A glutamate on a short helix is the most distinctive residue of this site, ringed by charged, polar and hydrophobic side chains from the antibody. It belongs to the target, a DUF6129 domain-containing protein from Chromatiaceae, and the binder is an antibody Fv. Every structure and binding outcome here is a prediction, with no experimental measurement behind it.

Target sequence: MIESIQIQQIAEIVRRAGLNDQTLSMLREHFSDLHFSYCLDDELGADEPFLADEDFNLYLVDGRAHCLKLTRDPECATGLLLAEVEAHA

Starting Fv: VH: QVQLVQSGAEVKKPGASVKVSCKASGYTSNLRNIHWVRQAPGQGLEWMGRILTYINLIKYAPRLQDRVTMTRDTSTSTVYMELSSLRSEDTAVYYCARLETKYSRSLDVWGQGTTVTVSS VL: DVVMTQSPLSLPVTLGQPASISCKSSQSVLDDRGNTYLNWFQQRPGQSPRRLIYKVSNRASGVPDRFSGSGSGTDFTLKISRVEAEDVGVYYCMQSSYTPSTFGQGTRLEIK

Predicted structure:
């Protein structure tokens, strides 16, 4: 469902442009077949990210049911959850 | 002043289902991250799961994942917890609680609790 | 699951005297980003739990300064410097560093 190259491209875009409304809008336009969600990473508890970065974590989400659930399987993923990480106090 | 108001007490038979509501007062953002915790009579607290309401992202406690369903109604600032295939050990007070967010990971506001009694 | 073990389970205390509650975890609750999400709650008779302490030692708003939390790794303590009549209830520790979040079995504080 989601390709490894797409995950890396998205991560690089967020790393360079920051995690903000403008970046999310651009991602939604460019990757229109993927669902993009945002939250604060602290809201996810101890779930392990699929890709960790200094300023954000990236999780795969399965939205095939009526709700979202985290997955680690790219074949099951229908979108990404980008979670803001507190970088500095 | 944020308050979480839960639905009233329920008496159920084994095998039935129960649906408990939790409504936030004030701004809809007060219902953003809601956890469910239950307390059997004379026992401690058990975490059941959580829902991030604005993106409908759900995580259930593994012990309960086959029987618990959490849903939301954003137009009424309400979340629901439904537990199916009830057993006598499901007799408990069920609480909703808000995660404060950012840096604390703390349950800062609790509902008044909903007593569910499962008896034959 | 991380098991949280409280001691004592029953704590009779004379008014005005200190009280101390221990909470031990089956594994460290210091996560890989350096955070320790160890919380304390008070449940007065017939009431919902109330937050007292979050992230080990941070007192929640409206909580009297006679309550304090400390500890690290696997060993945590809630202290009440001078017990008041209103402190009667059950006290729970909770870790939320790892899923599922887990609670201690509770400590019932009573006035002698």
């Amino acid at each position: 469902m989601i390709e490894s190259i797409q995950i890396q491209q998205i991560a690089e875009i967020v790393r360079r442009a920051g995690l903000n409304d403008q970046t999310l809008s651009m991602l939604r336009e460019h990757f229109s077949d993927l669902h993009f969600s945002y939250c604060l990473d602290d809201e996810l508890g101890a779930d392990e990210p699929f890709l960790a970065d200094e300023d954000f974590n990236l999780y795969l989400v399965d939205g095939r049911a009526h709700c979202l659930k985290l997955t680690r399987d790219p074949e099951c993923a229908t979108g990404l959850l980008l979670a803001e990480v507190e970088a500095h106090a | 002043q944020v308050q979480l108001v839960q639905s009233g007490a329920e008496v159920k038979k084994p095998g039935a289902s129960v649906k408990v509501s939790c409504k936030a007062s004030g701004y809809t953002s007060n219902l953003r991250n809601i956890h469910w915790v239950r307390q059997a009579p004379g026992q401690g607290l058990e975490w059941m799961g959580r829902i991030l309401t604005y993106i409908n992202l759900i995580k259930y406690a593994p012990r309960l994942q086959d029987r618990v369903t959490m849903t939301r109604d954003t137009s009424t600032s309400t979340v629901y917890m439904e537990l199916s295939s009830l057993r006598s050990e499901d007799t408990a007070v069920y609480y909703c609680a808000r995660l404060e967010t950012k840096y604390s990971r703390s349950l800062d506001v609790w509902g008044q609790g909903t007593t569910v009694t499962v008896s034959s | 699951d991380v098991v949280m073990t409280q001691s004592p389970l029953s704590l009779p205390v004379t008014l005005g005297q200190p009280a101390s509650i221990s909470c031990k975890s089956s594994q460290s609750v210091l996560d890989d980003r350096g955070n320790t999400y160890l919380n304390w709650f008070q449940q007065r008779p017939g009431q919902s739990p109330r937050r007292l302490i979050y992230k080990v030692s941070n007192r929640a708003s409206g909580v009297p300064d006679r309550f304090s939390g400390s500890g690290s790794g696997t060993d945590f303590t809630l202290k009440i410097s001078r017990v008041e009549a209103e402190d009667v209830g059950v006290y729970y520790c909770m870790q939320s560093s790892y899923t599922p979040s887990t609670f201690g079995q509770g400590t019932r504080l009573e006035i002698k």

Numbering runs sequentially along each chain, without an antibody numbering scheme. The glutamate is target E43, which meets heavy-chain R32, N33, L52 and Y54. Nearby, target D47 pairs with heavy-chain R50 and K59, while heavy-chain residues 56 to 58 run alongside target C67 and the strand from L68 to L70. Each mutant is built on and compared with the parent sequence, meaning the best design so far.

## Mutant 1

Heavy-chain L57F and I58T, both in CDR-H2, are predicted to impair binding. The phenylalanine reaches target L44 and L81 but leaves K69. The threonine only grazes target C67 and L68, losing the isoleucine's packing and its backbone hydrogen bond to L68. The salt bridge from heavy-chain R50 to target D47 also disappears. Poorer pairing with the strand is a plausible cause, though either replacement could be responsible.

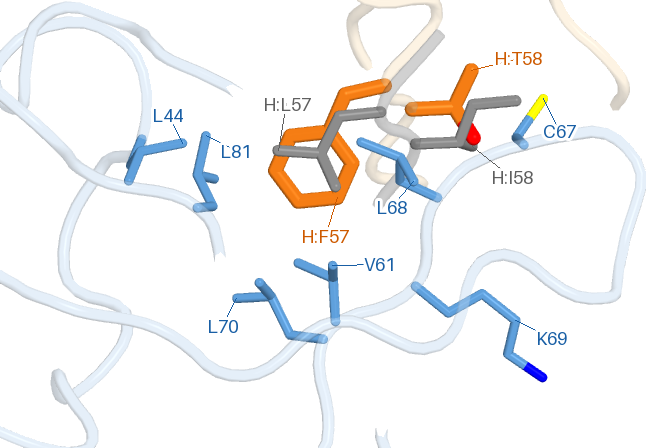
Heavy-chain L57F and I58T near target L44, C67, L68, L70 and L81, with old side chains gray, new ones orange and target residues blue. The close-ups each come from a single predicted structure, whose polar contacts are dashed; the description keeps to bonds found in a majority of the models.

## Mutant 2

With heavy-chain R32H in CDR-H1 and Y54F in CDR-H2, the design is far inferior by the score. The histidine does not maintain the arginine's salt bridge to target E43. The phenylalanine still rests against target C39 but lacks the hydroxyl that bonds to E43, and the pose shifts. Removing these polar partners together probably leaves the carboxylate poorly satisfied.

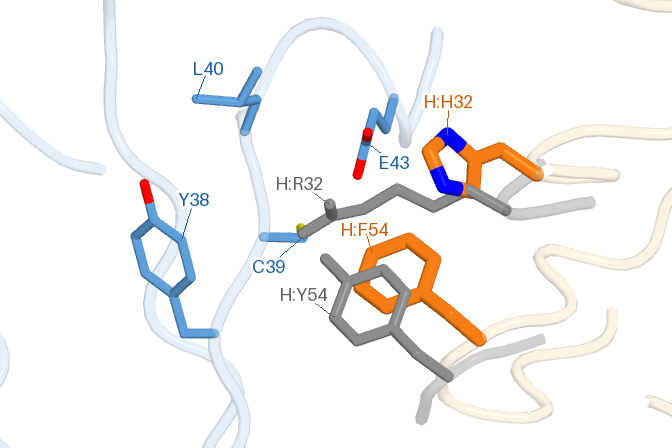
Heavy-chain R32H and Y54F with target Y38, C39, L40 and E43.

## Mutant 3

Combining heavy-chain L52M in CDR-H2 with light-chain R33T in CDR-L1 is predicted to be neutral. The methionine extends the leucine's contact with target E43 to C39 and L44, while the threonine gives up a salt bridge to target D41. The effects may cancel, or both may be small. The parent sequence is kept.

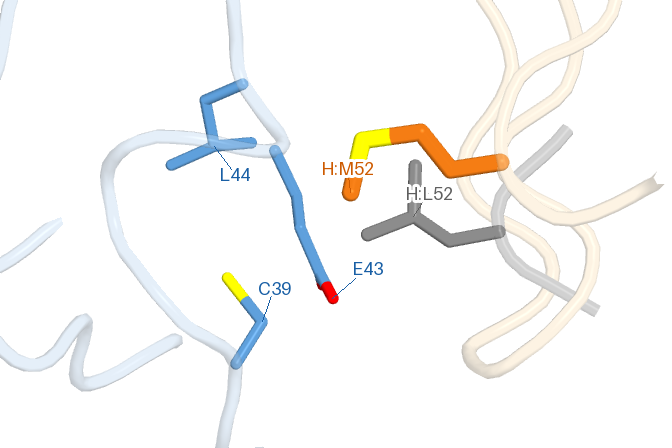
Heavy-chain L52M with target C39, E43 and L44.

## Mutant 4

Heavy-chain Y103G, in CDR-H3, is predicted to improve binding. The tyrosine lies against target E86 and bonds through its backbone to target D42, whereas the glycine only brushes D42. These contacts do not explain the gain, although the loop may settle more easily without a bulky ring. G103 enters the parent sequence.

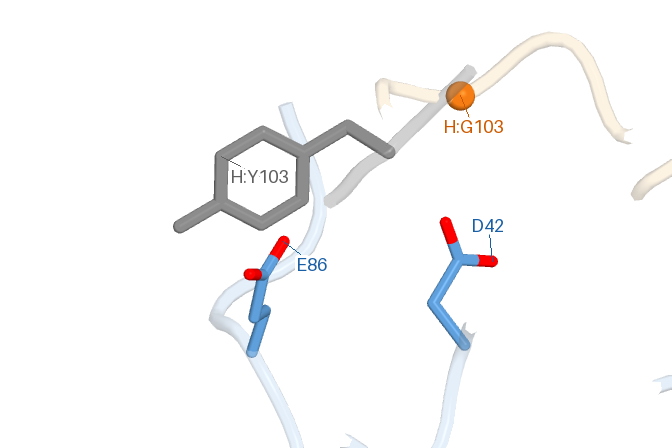
Heavy-chain Y103G with target D42 and E86.

## Mutant 5

Heavy-chain R32L and I55V, in CDR-H1 and CDR-H2, are predicted to be strongly deleterious. In the parent sequence, the arginine pairs with target E43 and the isoleucine touches target S37 and L81. The mutant cannot be placed reliably on the target, so its contacts are unknown. Loss of the charge is a reasonable suspect, but the shorter valine may contribute.

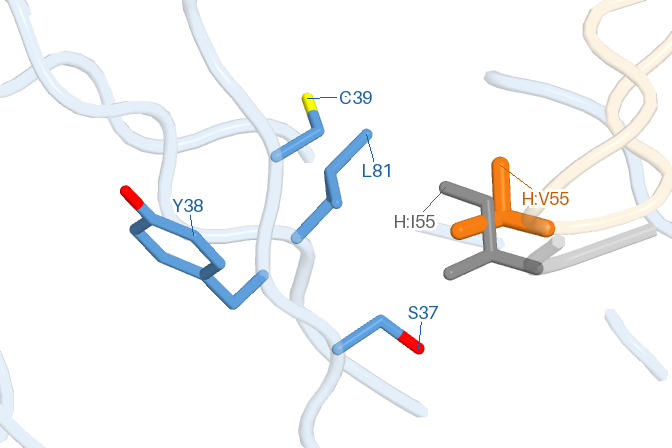
Heavy-chain I55V with target S37, Y38, C39 and L81.

## Mutant 6

The CDR-H1 replacement heavy-chain N33T leaves predicted binding about the same. The asparagine hydrogen-bonds to the backbone of target E43, and the threonine also finds a hydrogen bond to that residue. One small polar side chain apparently stands in for another. The parent sequence is unchanged.

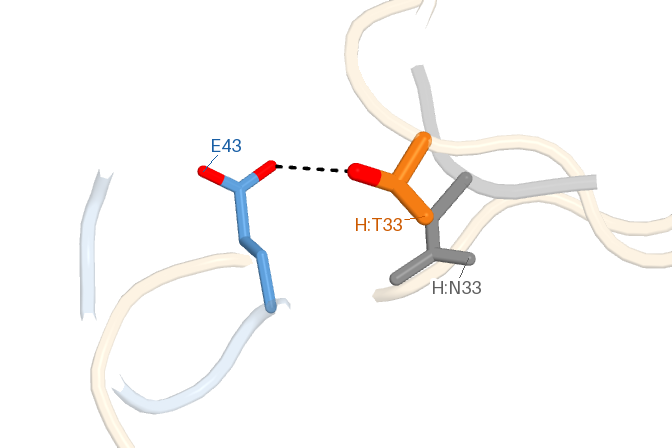
Heavy-chain N33T with target E43.

## Mutant 7

Heavy-chain N33T together with I58V is superior by the score. The threonine again bonds to target E43. The valine preserves the isoleucine's contact with target C67 and its backbone bond to L68, and also touches K69. Since N33T alone is neutral, the gain probably comes from valine, whose compact, beta-branched shape suits an extended backbone. Both replacements are carried forward.

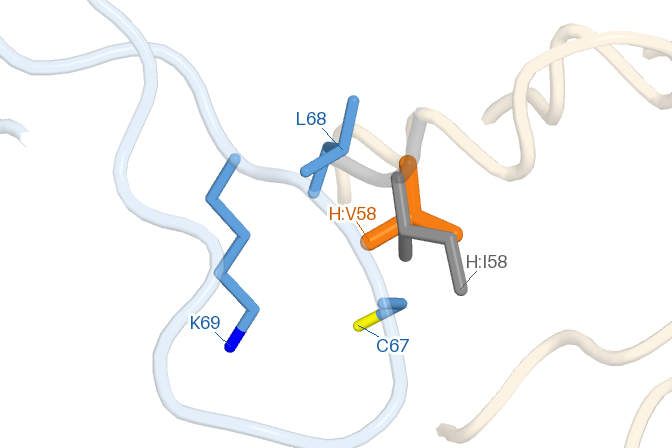
Heavy-chain I58V with target C67, L68 and K69.

## Mutant 8

Heavy-chain I55M and V58L, both in CDR-H2, are predicted to be deleterious. The methionine touches target L81 where the isoleucine touches S37. The leucine keeps the backbone bond to target L68 but loses contact with K69. Both replacements remove beta-branching while staying hydrophobic, which suggests that shape matters here, though their effects cannot be separated.

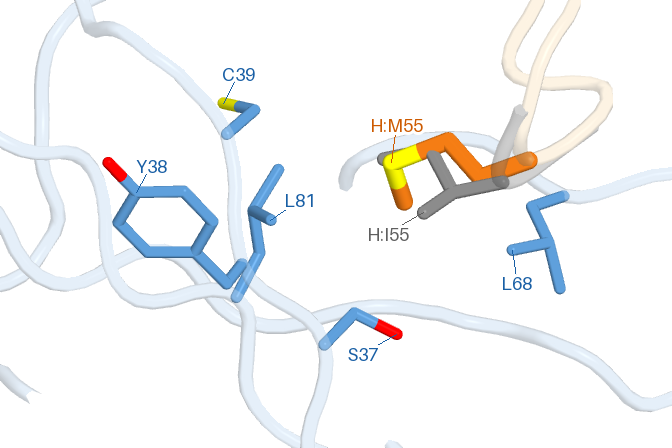
Heavy-chain I55M with target S37, C39, L68 and L81.

## Mutant 9

In CDR-H3, heavy-chain K102N is predicted to be neutral. The lysine only skims target D42 and E86, and the asparagine makes no lasting contact. Light-chain contacts with target N57 and A46 also lapse at no evident cost. A positive charge that is merely near acidic residues seems to add little. The lysine stays.

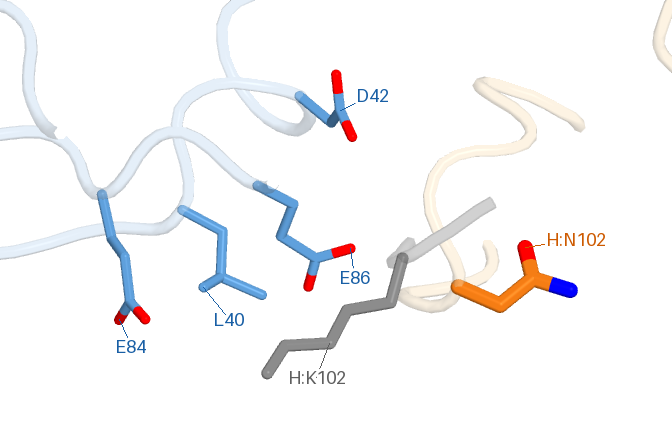
Heavy-chain K102N with target L40, D42, E84 and E86.

## Mutant 10

Heavy-chain R32A, paired with light-chain Y37H in CDR-L1, is predicted to impair binding severely. Alanine cannot form the salt bridge to target E43, and the Fv adopts a different pose. There the histidine bonds to target E86, in place of the tyrosine's faint contact with D42. Suspicion again falls on losing the arginine, although that replacement is not tested alone.

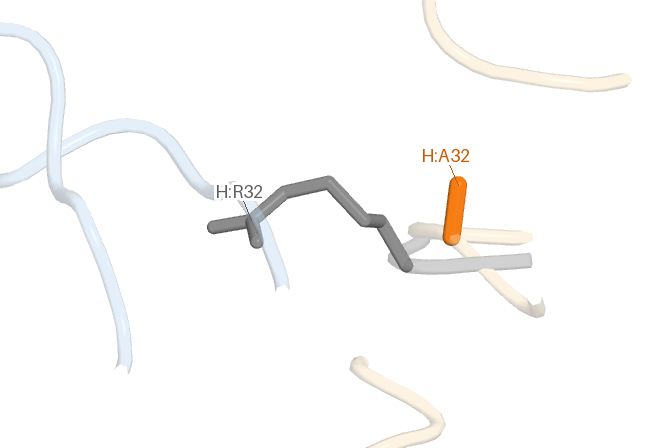
Heavy-chain R32A, with the old binder laid onto the new pose and no target residue close enough to be drawn.

## Mutant 11

Heavy-chain K102H and G103N, neighbours in CDR-H3, are about level with the parent sequence by the score. The old residues make only glancing contact with target D42 and E86. Both new ones bond to D42 through their backbones, and the histidine also bonds to E86. Such hydrogen bonds may do little more than repay the cost of displacing water. Neither replacement is kept.

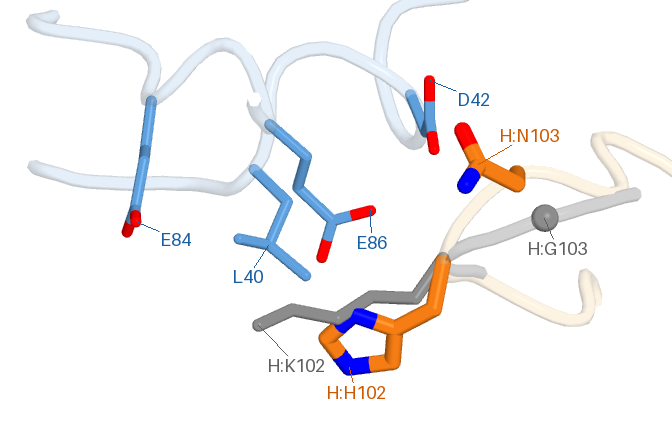
Heavy-chain K102H and G103N with target L40, D42, E84 and E86.

## Mutant 12

Heavy-chain L52V, with light-chain V29L in CDR-L1, is predicted to be beneficial. The valine touches only target E43, whereas the leucine it replaces also reaches C39 and L44. Nearby, heavy-chain Y54 gains a hydrogen bond to the backbone of target L40, and heavy-chain I55 moves from target S37 to C39 and L81.

A smaller side chain may let CDR-H2 seat better. Light-chain position 29 has no stable target contact before or after, but an indirect effect cannot be excluded. Both replacements join the parent sequence.

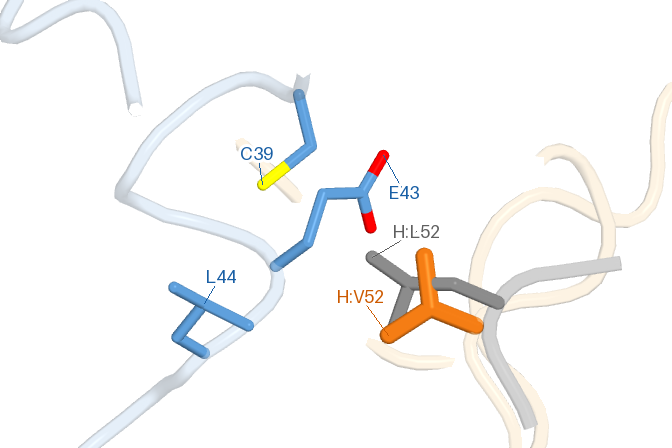
Heavy-chain L52V with target C39, E43 and L44.

## Mutant 13

Little change in binding is predicted for heavy-chain T33N with light-chain Y98H in CDR-L3. The asparagine keeps a hydrogen bond to target E43 and adds one to its backbone, while heavy-chain Y54 loses its bond to target L40, perhaps an even trade. Tyrosine and histidine alike only graze target A46. The parent sequence stands.

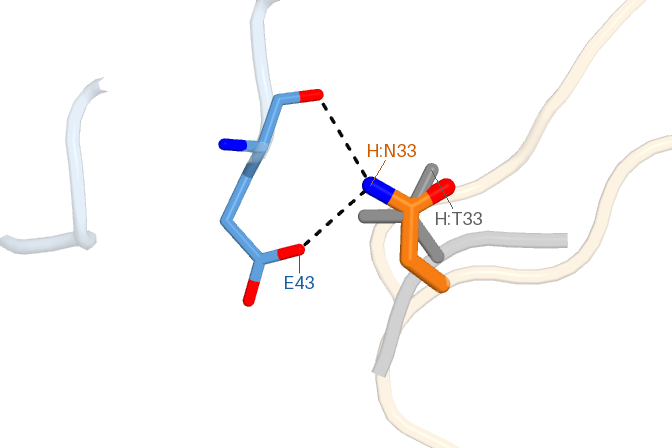
Heavy-chain T33N with target E43.

## Mutant 14

The mutant carrying heavy-chain N56I in CDR-H2 and light-chain T99E in CDR-L3 is inferior by the score. The isoleucine retains the contacts with target C67 and L68 but cannot supply the asparagine's hydrogen bond to the H66 backbone. Where the threonine just skirts target A46 and D47, the glutamate lies against G45 and brings a negative charge close to D47. The lost bond, the repulsion or both could account for the decline.

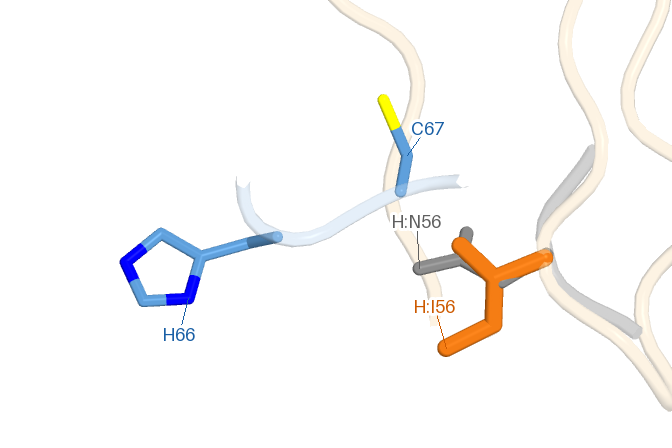
Heavy-chain N56I with target H66 and C67.

## Mutant 15

On its own, heavy-chain V58W is predicted to be strongly deleterious. The tryptophan still touches target C67 and K69, but the valine's backbone hydrogen bond to L68 is gone. Contacts rearrange elsewhere too, and heavy-chain Y54 loses its bond to target L40. The large indole probably cannot fit while the two backbones stay paired at this position.

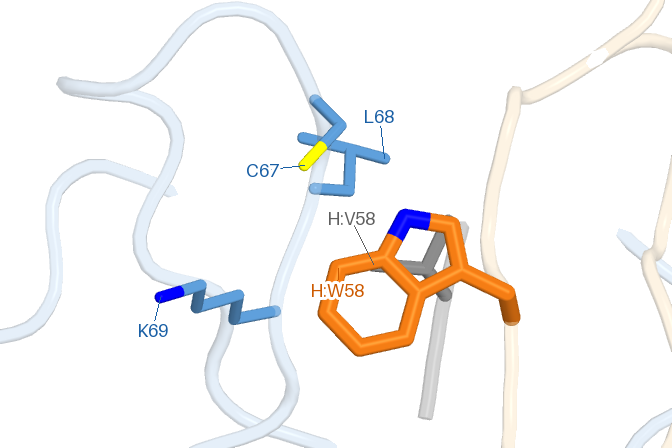
Heavy-chain V58W with target C67, L68 and K69.

## Mutant 16

Heavy-chain T33N alone is predicted to be neutral. As in mutant 13, the asparagine adds a bond to the backbone of target E43, while the bond from heavy-chain Y54 to target L40 disappears. This supports the view that either small polar residue serves here, and that I58V drives the gain in mutant 7. The threonine is retained.

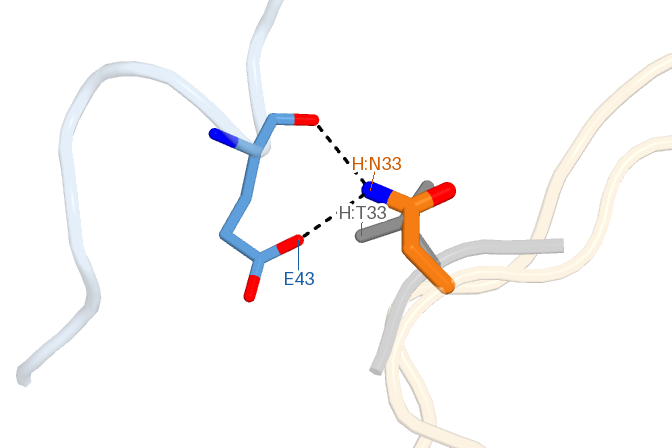
Heavy-chain T33N beside target E43.

## Mutant 17

Heavy-chain R32Y and L57Q are predicted to impair binding greatly. In the parent sequence, the arginine pairs with target E43 and the leucine lies across target L68, K69 and L70. No dependable model of the mutant complex emerges. Removing a charge from one part of the interface and making another more polar could each be costly.

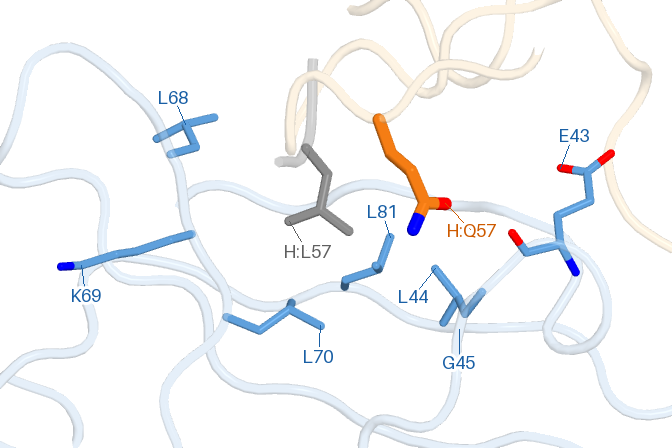
Heavy-chain L57Q with target L44, L68, K69, L70 and L81.

## What the predictions favor

The best design of the series is mutant 12, which is far superior to the start by the score and has a confidently predicted interface. It carries heavy-chain N33T, L52V, I58V and Y103G, and light-chain V29L.

Final Fv: VH: QVQLVQSGAEVKKPGASVKVSCKASGYTSNLRTIHWVRQAPGQGLEWMGRIVTYINLVKYAPRLQDRVTMTRDTSTSTVYMELSSLRSEDTAVYYCARLETKGSRSLDVWGQGTTVTVSS VL: DVVMTQSPLSLPVTLGQPASISCKSSQSLLDDRGNTYLNWFQQRPGQSPRRLIYKVSNRASGVPDRFSGSGSGTDFTLKISRVEAEDVGVYYCMQSSYTPSTFGQGTRLEIK

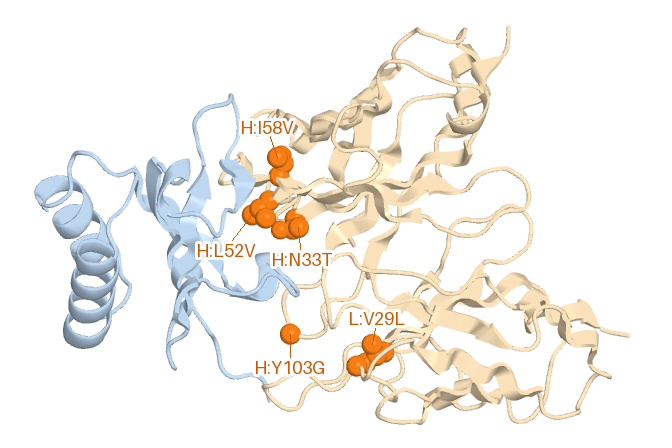
The whole final complex, with the target pale blue, the binder pale orange and side chains that differ from the start as orange spheres.

Around the target's acidic residues, the predictions favor positive charges and hydrogen-bond donors. Target E43 is served by arginine at heavy-chain 32, tyrosine at 54, and either threonine or asparagine at 33. Every mutant lacking that arginine fares far worse, although each carries a second replacement. Heavy-chain R50 and K59 pair with target D47, but neither is varied, so their importance rests on the modelled contacts alone.

Along the target strand, the predictions favor backbone pairing with L68, supported by hydrophobic side chains of modest size. Valine is preferred at heavy-chain 58. The best design also has valine at heavy-chain 52, isoleucine at 55, asparagine at 56 and leucine at 57, though the evidence for these comes from paired replacements. In CDR-H3, heavy-chain 102 is tolerant, and 103 does better with glycine than with tyrosine.

The predictions argue against bulky rings at heavy-chain 58 and 103, against stripping target E43 of its polar partners and, less certainly, against placing an acidic side chain beside target D47.